# A nanobody against a euryarchaeal FAD-binding domain

The target is an FAD-binding FR-type domain-containing protein from unclassified Euryarchaeota, possibly a single domain of it.

Target sequence: MPEFTLTLREVREEATDTRTFAFDSEPRVVARPGQYLLVSLDAPGDPRRGSRSLSIASAPSDPGLLLTTRVRTASPFKRALDGLAVGDRIRAKGPLGRFYLPEGDAPAVLIAGGIGVTPFRAMVRASIDAGRRSPVSLITSDRTPDSIVFREEFDAWSVAHPWFTVTRTVTRPAESGAPWTGPVGRIDERRIGPALRAGAVLVAGPPSFADGMQALLASAGIPGDRVQIERFQGY

Starting nanobody (VHH): QVQLQESGGGLVQPGGSLRLSCAASGSIGGVDTMGWYRQAPGKQREPVAISLSGGDPAYAEPVKGRFTISRDNAQNKVYLQMNSLKPEDTAVYYCWLYNDRTPRSSWGQGTQVTVSS

Backbone model:
Amino acid sequence: MPEFTLTLREVREEATDTRTFAFDSEPRVVARPGQYLLVSLDAPGDPRRGSRSLSIASAPSDPGLLLTTRVRTASPFKRALDGLAVGDRIRAKGPLGRFYLPEGDAPAVLIAGGIGVTPFRAMVRASIDAGRRSPVSLITSDRTPDSIVFREEFDAWSVAHPWFTVTRTVTRPAESGAPWTGPVGRIDERRIGPALRAGAVLVAGPPSFADGMQALLASAGIPGDRVQIERFQGY
Amino acid sequence: QVQLQESGGGLVQPGGSLRLSCAASGSIGGVDTMGWYRQAPGKQREPVAISLSGGDPAYAEPVKGRFTISRDNAQNKVYLQMNSLKPEDTAVYYCWLYNDRTPRSSWGQGTQVTVSS
Repeated sequence: MPEFTLTLREVREEATDTRTFAFDSEPRVVARPGQYLLVSLDAPGDPRRGSRSLSIASAPSDPGLLLTTRVRTASPFKRALDGLAVGDRIRAKGPLGRFYLPEGDAPAVLIAGGIGVTPFRAMVRASIDAGRRSPVSLITSDRTPDSIVFREEFDAWSVAHPWFTVTRTVTRPAESGAPWTGPVGRIDERRIGPALRAGAVLVAGPPSFADGMQALLASAGIPGDRVQIERFQGY
Repeated sequence: QVQLQESGGGLVQPGGSLRLSCAASGSIGGVDTMGWYRQAPGKQREPVAISLSGGDPAYAEPVKGRFTISRDNAQNKVYLQMNSLKPEDTAVYYCWLYNDRTPRSSWGQGTQVTVSS
């Protein structure tokens, strides 16, 4: 797997403790929505030797590669990542992975826990660019309202593109001062109705979230061969 | 980074009209996505009107037929014409631009619209 260089162009806040790092790659790398990179940083003392898998939030039409991730000061890797300055250069391998929205006209359902929404941003943006007309339903679960990632983009896209819907639940709204008038609690059988008619169901999130959704979908009678799961390990 | 400043808010009676204006500090001619959001007391911010490059404007269901988004690229301004205003339209209205070239959102500071008799 050949290595390549990422040059940091911009950093922006996405949500509480969550940032998007916008990179230019040399040579230019084009990732398929759903793919990820192995990113290497000089992070002395890191238990994973300064390397992590980071999902790509950008679609091919976006300028460069967008990597969106939770940032915390406890991890040497995350501290090194958060300490980068514009113009800094880092090493990466990839793109990797096969977590794809299937081609075709069948309805699809995307189920995200927290930062697991990242590959779905890339998929929805690419679907918009391709002129998709078949339904895509994004269903998300987040701890608090201020931890919801890409909230404004998804809301704008759902207004602008009738085939795309986003629905959200928040599990611990009281842990935030941000207002929330939407659903509260975990995703349950009442909220996965679109999956009953979908040709594809994609699940992304922390392992416990992904396992819970896999069990929920199975109990609802959704065939396993329609379900793809991407587990996001903690960093 | 483009800076945005809204104006045109105020107090208006039900059934009345207001035109909101958003002045941008830089060119908006290449901006793919722009829009207006609003936030009522105790509620989360929500989209109201979205303008896409190369497409028709889109509107949230509660405002369809009553609100019109437009832009003036020569003056770098974005507008929201609000007709047939209702008390439930009371909110702070925010101008929003998304620059696909630098994947950066820009927000205005907001302008208050109050619909009350």

The site spans helical target residues, including R121, R125 and much of R151 to A160, strand residues E10, R12 and L66, and loops around P63 and T181. The binder's framework and CDR2 meet the helical stretch, while CDR3 reaches from there to the strands.

Every structure and binding outcome here is computed, not measured. Numbering is sequential along each chain, without an antibody scheme. Each round mutates the current lead, initially the starting nanobody.

## CDR3 and CDR2 along the site

Round 1 changes P to G at position 103 in CDR3. The proline rests on target P63 and L66, and its backbone hydrogen-bonds to target R12. I'd call this neutral for predicted binding, and the lead stands. Glycine keeps the backbone bond without the packing, and binder Q44 loses its bond to the target T181 backbone. The proline ring seems dispensable.

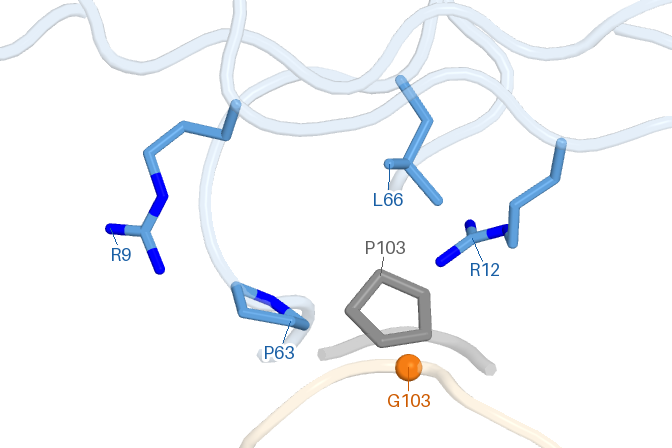
P to G at position 103 near target R12, P63 and L66, with the old side chain gray, the new one orange and target residues blue. In every panel, a dashed line is a polar contact in that particular model; the text follows the consensus of the predictions, so the two can differ.

Round 2 changes L to T at position 52, where the CDR2 leucine leans on target A160. One would expect this variant to bind much more tightly, and it becomes the current lead. Threonine makes no steady target contact, and binder P103 stops packing against target P63. The contacts don't explain the gain, though a smaller, more polar residue may suit this edge.

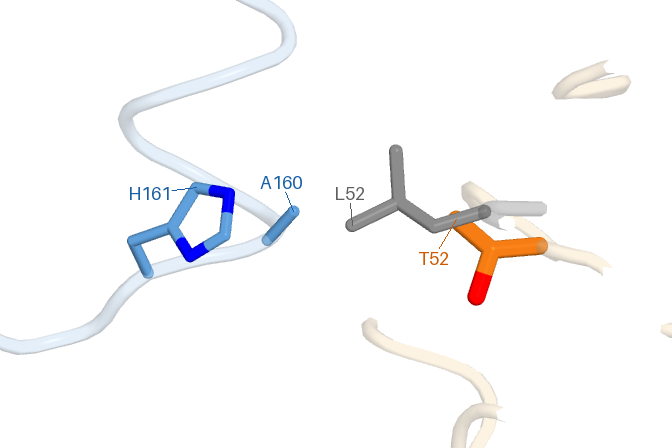
L to T at position 52, with target A160 and H161.

Round 3 changes T to K at position 102, a CDR3 residue that grazes target R9, R12 and P63. The predicted hold on the target is much weaker, so the mutation is dropped. Lysine only brushes target E10. Its positive charge may sit poorly near the two arginines.

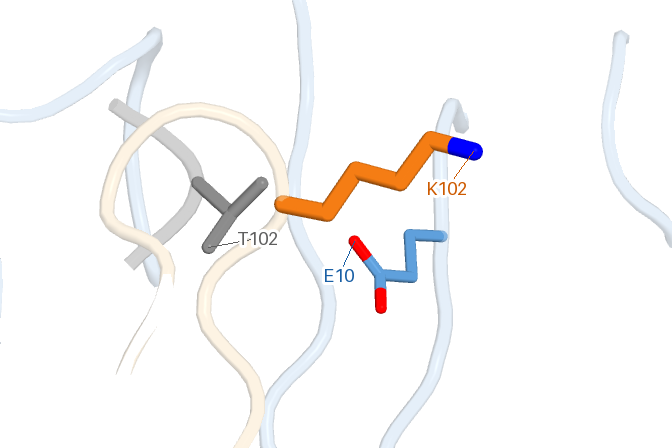
T to K at position 102, with target E10.

Round 4 changes Y to D at position 98, whose CDR3 tyrosine lies against target E153 and hydrogen-bonds to it. I'd call this a heavy loser for predicted binding. The variant cannot be placed on the target with confidence, but a negative charge facing E153 would plausibly repel it.

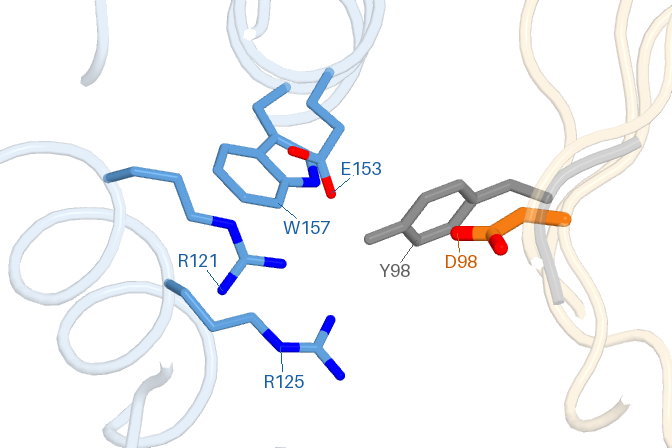
Y to D at position 98, laid onto the earlier pose, with target R121, R125, E153 and W157.

## Around target P63 and V159

Round 5 combines R to G at position 101 with P to I at position 103. The arginine skims target P63, while the proline contacts target L66 and bonds through its backbone to target R12. One would expect the pair to bind more weakly than the lead. G101 still skims P63, I103 presses on target D62, P63 and L66, and the backbone bond to R12 shifts to binder T102. The loop may be resettling unfavorably, but neither mutation can be singled out.

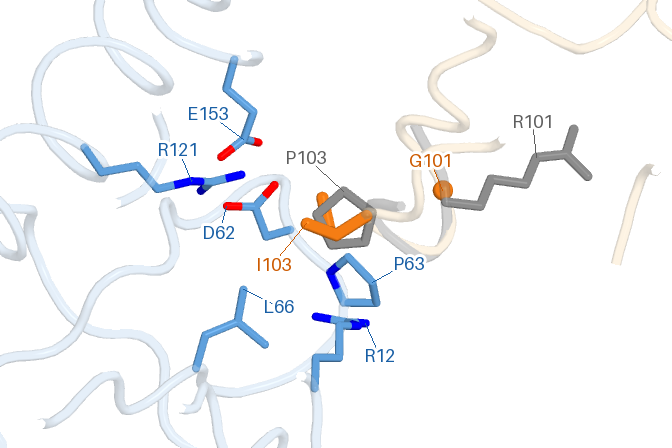
R to G at position 101 and P to I at position 103, with target R12, D62, P63 and L66.

Round 6 changes R to Y at position 101 alone, where arginine has only that glancing contact with target P63. The modelled hold is weaker, and the lead stays. Tyrosine is just as marginal against P63, so the contacts offer no explanation.

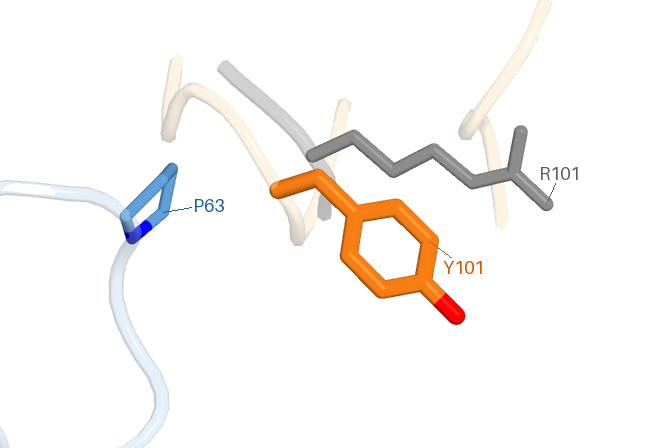
R to Y at position 101, with target P63.

Round 7 changes Y to F at position 59, a CDR2 residue just within reach of target V159. I'd call it neutral for predicted binding, and it is not kept. Phenylalanine makes the same faint contact, suggesting that the hydroxyl contributes little.

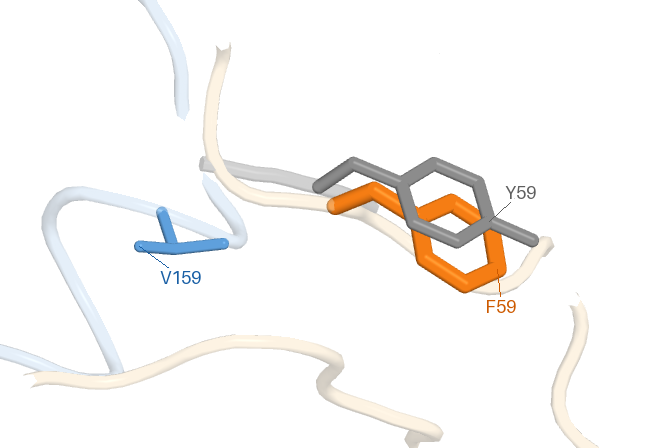
Y to F at position 59, with target V159.

Round 8 changes P to W at position 103, replacing the residue that meets target R12 and L66. One would expect far weaker binding than the lead's. Tryptophan spreads over target E10, R12, T20, A22, P63 and L66, and binder I50 reaches target A160. However, the backbone bond to R12 disappears, as does binder Q44's bond to the target T181 backbone. The large ring probably displaces the loop, despite touching more surface.

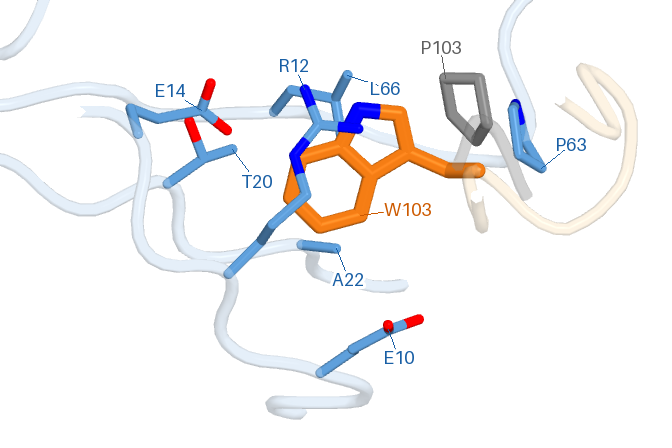
P to W at position 103, with target E10, R12, T20, A22, P63 and L66.

Round 9 changes P to D at position 103, again removing the proline from beside target R12 and L66. The predicted hold is much weaker, and proline stays. No reliable pose emerges. A carboxylate may be unwelcome next to nonpolar L66 and acidic target D62, even with R12 nearby.

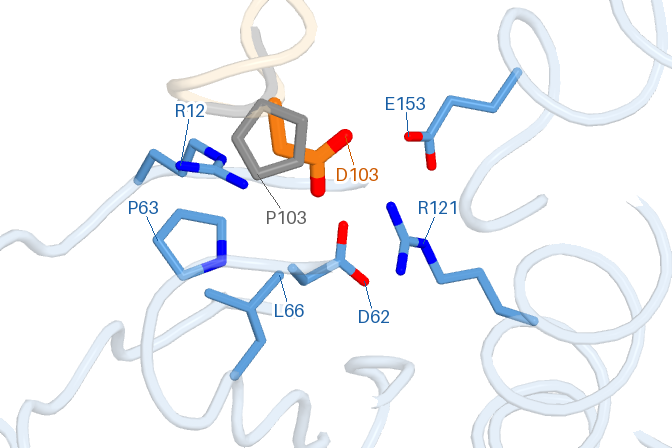
P to D at position 103, laid onto the earlier pose, with target R12, D62, P63 and L66.

Round 10 changes A to G at position 58, where the CDR2 alanine sits against target V159 and A160. I'd call this a winner for predicted binding, and it joins the current lead. Glycine only grazes those residues, while binder I50 gains packing against A160. Removing the methyl group may let the helix settle closer to I50.

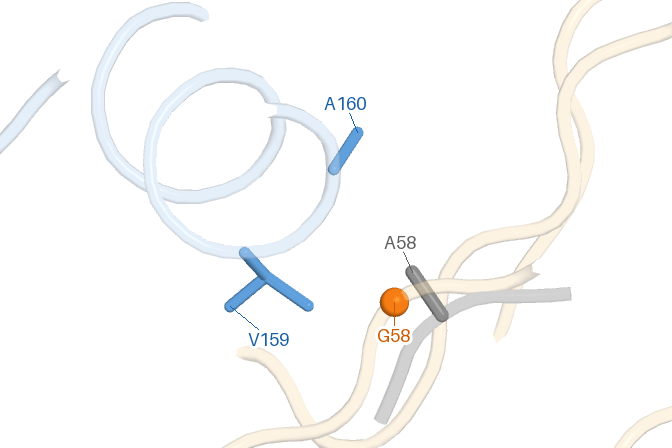
A to G at position 58, with target V159 and A160.

## The target's strands and the binder's periphery

Round 11 changes R to S at position 104. This CDR3 arginine forms a salt bridge with target E10, though it also lies near the like charge of target R12. One would expect the variant to bind far more weakly, and arginine is retained. Serine has no lasting target contact, so the bridge apparently outweighs any repulsion.

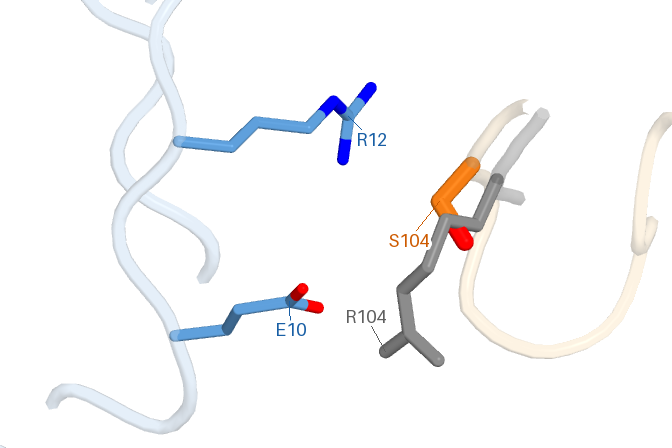
R to S at position 104, with target E10 and R12.

Round 12 changes G to S at position 29, a CDR1 residue with no steady target contact. The computed hold is weaker, so glycine stays. Serine also remains clear of the target, binder D32 gains a salt bridge with target R125, and binder R104 no longer lies close to target R12. Those changes don't account for the loss; CDR1 may need glycine's backbone freedom.

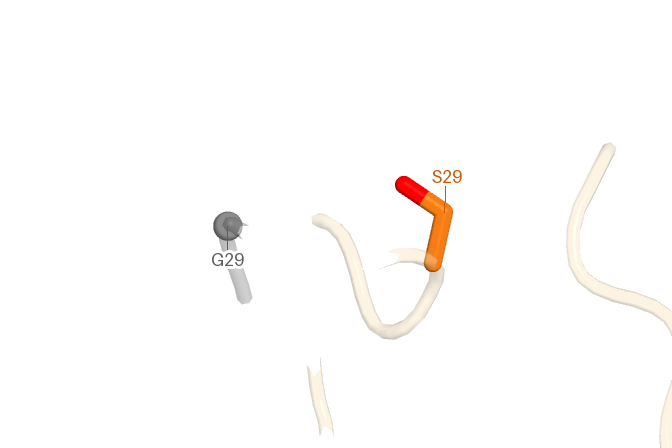
G to S at position 29, with the old binder laid onto the new pose and no target residue close enough to draw.

Round 13 pairs P to I at position 57 with P to T at position 103. The first proline, in CDR2, has no stable target contact, and the second meets target R12 and L66. I'd call the pair a winner for predicted binding, and both enter the current lead. I57 stays off the target. T103 keeps the backbone bond to R12, adds a side-chain hydrogen bond to it, and nestles against target D62 and L66. Binder W96 gains packing with target E152, and binder R104 with R12. Threonine's small, uncharged, polar side chain looks well suited, but its effect is not isolated.

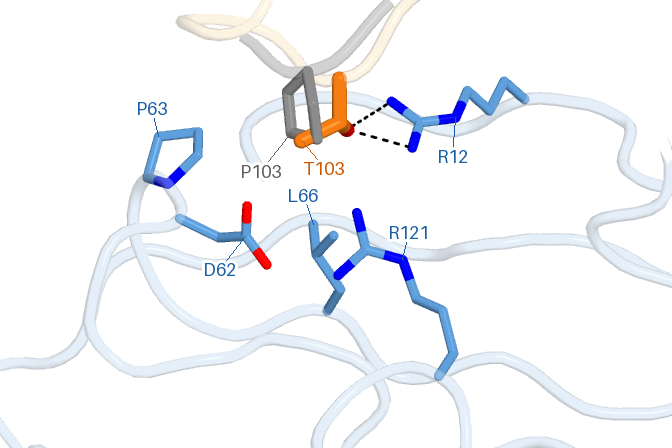
P to T at position 103, with target R12, D62, P63 and L66.

Round 14 changes I to T at position 57, where isoleucine makes no regular contact with the target. One would expect binding about as tight as the lead's, and isoleucine stays. Threonine finds no partner either. Side-chain polarity seems unimportant here, although removing the original proline could still have mattered.

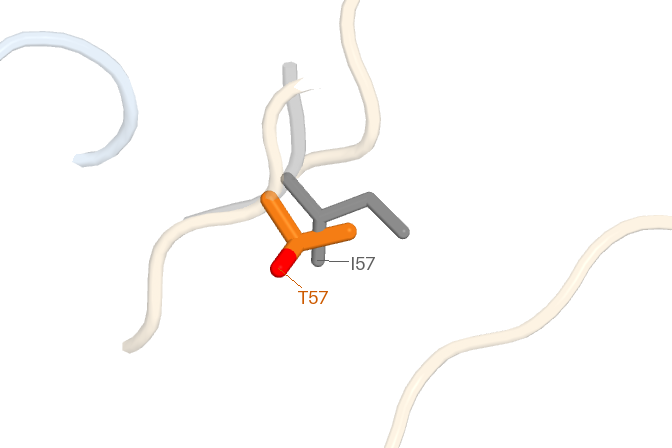
I to T at position 57, with no target residue close enough to draw.

## CDR3 and the target's charged residues

Round 15 combines W to N at position 96 with R to G at position 104. The tryptophan covers target E152 and A156, and the arginine lies along target E10 and R12, bridging to E10. The predicted hold is much weaker, and both mutations are discarded. The pose is too uncertain to read contacts from. Losing the bridge could suffice, as round 11 suggests, leaving the tryptophan's share unknown.

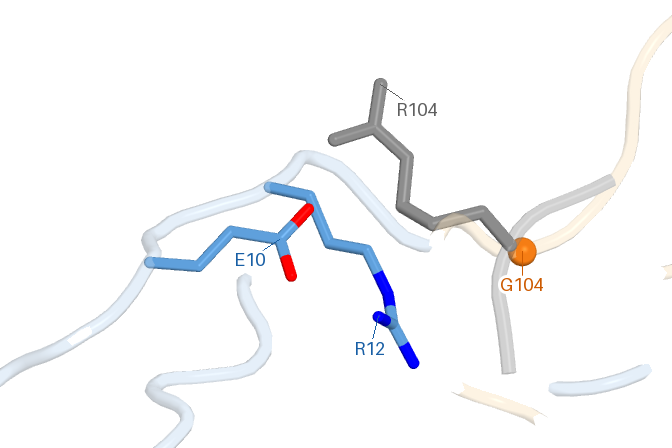
R to G at position 104, laid onto the earlier pose, with target E10 and R12.

Round 16 changes R to L at position 101, where arginine still only brushes target P63. I'd call this neutral for predicted binding, and the lead is unchanged. Leucine brushes P63 too, and binder D100 gains a backbone hydrogen bond to target R125. Positive charge seems unnecessary here, though why leucine is tolerated and tyrosine is not remains unclear.

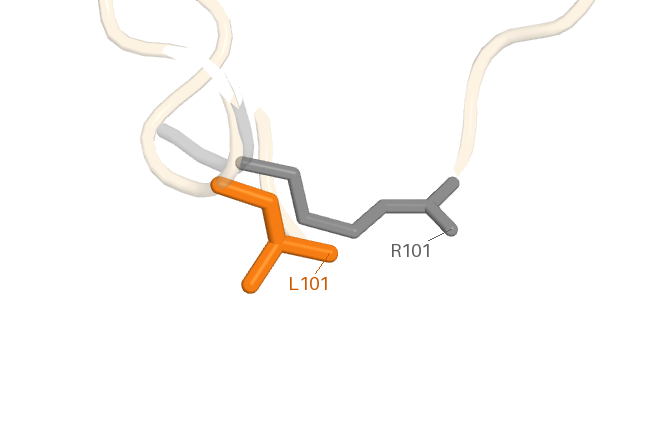
R to L at position 101, with no target residue close enough to draw.

Round 17 combines Y to K at position 98 with D to K at position 100. The tyrosine rests on target E153 and hydrogen-bonds to it and target R121; the aspartate now only skims target R125. One would expect about the same binding as the lead's, and neither mutation is kept. K98 packs against E153 and forms a salt bridge with it, but sits near positive target R12 and R121. K100 grazes target P63. Elsewhere, binder D32 bridges to R125, binder D56 meets target H161, and binder T103 reaches P63. Gains and losses may cancel.

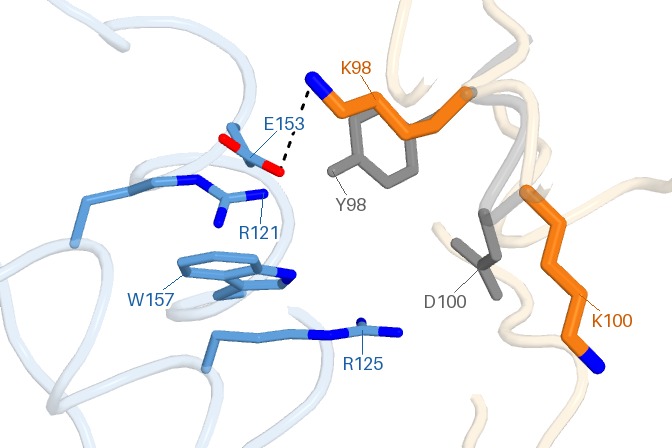
Y to K at position 98 and D to K at position 100, with target R121, R125, E153 and W157.

## The interface as a whole

The best design comes from round 13, carrying T52, I57, G58 and T103. It is predicted to bind far better than the start, with a confidently modelled interface.

Final sequence: QVQLQESGGGLVQPGGSLRLSCAASGSIGGVDTMGWYRQAPGKQREPVAISTSGGDIGYAEPVKGRFTISRDNAQNKVYLQMNSLKPEDTAVYYCWLYNDRTTRSSWGQGTQVTVSS

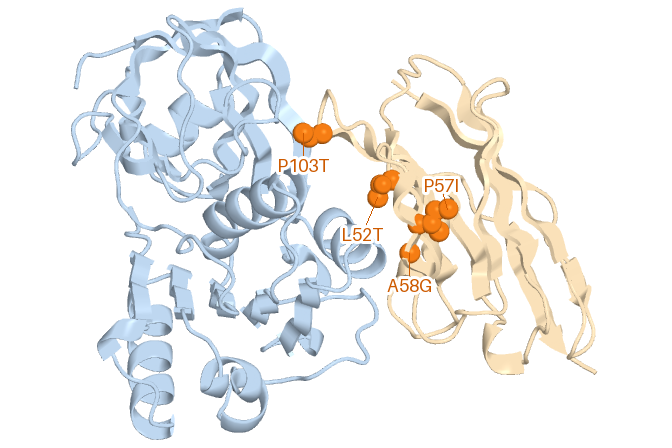
The whole complex, with the target pale blue, the binder pale orange and side chains that differ from the start as orange spheres.

On the strand side, the predictions favor binder R104 for its salt bridge to target E10, and threonines at 102 and 103 whose backbones bond to target R12. Position 103 appears to suit a compact, uncharged side chain.

At target E153, they favor a hydrogen-bond donor at binder position 98. Tyrosine serves, and lysine is tolerated alongside K100. Binder Y37, W96 and W107 surround target E152, P47 and I50 supply nonpolar packing around target V159, and Q44 hydrogen-bonds to target T181, though none of these is tested alone. Beside target A160, the predictions prefer small residues: threonine at binder position 52 and glycine at 58.

They disfavor aspartate at binder positions 98 and 103, tryptophan at 103, lysine at 102, tyrosine at 101, serine at 29, and giving up the arginine at 104.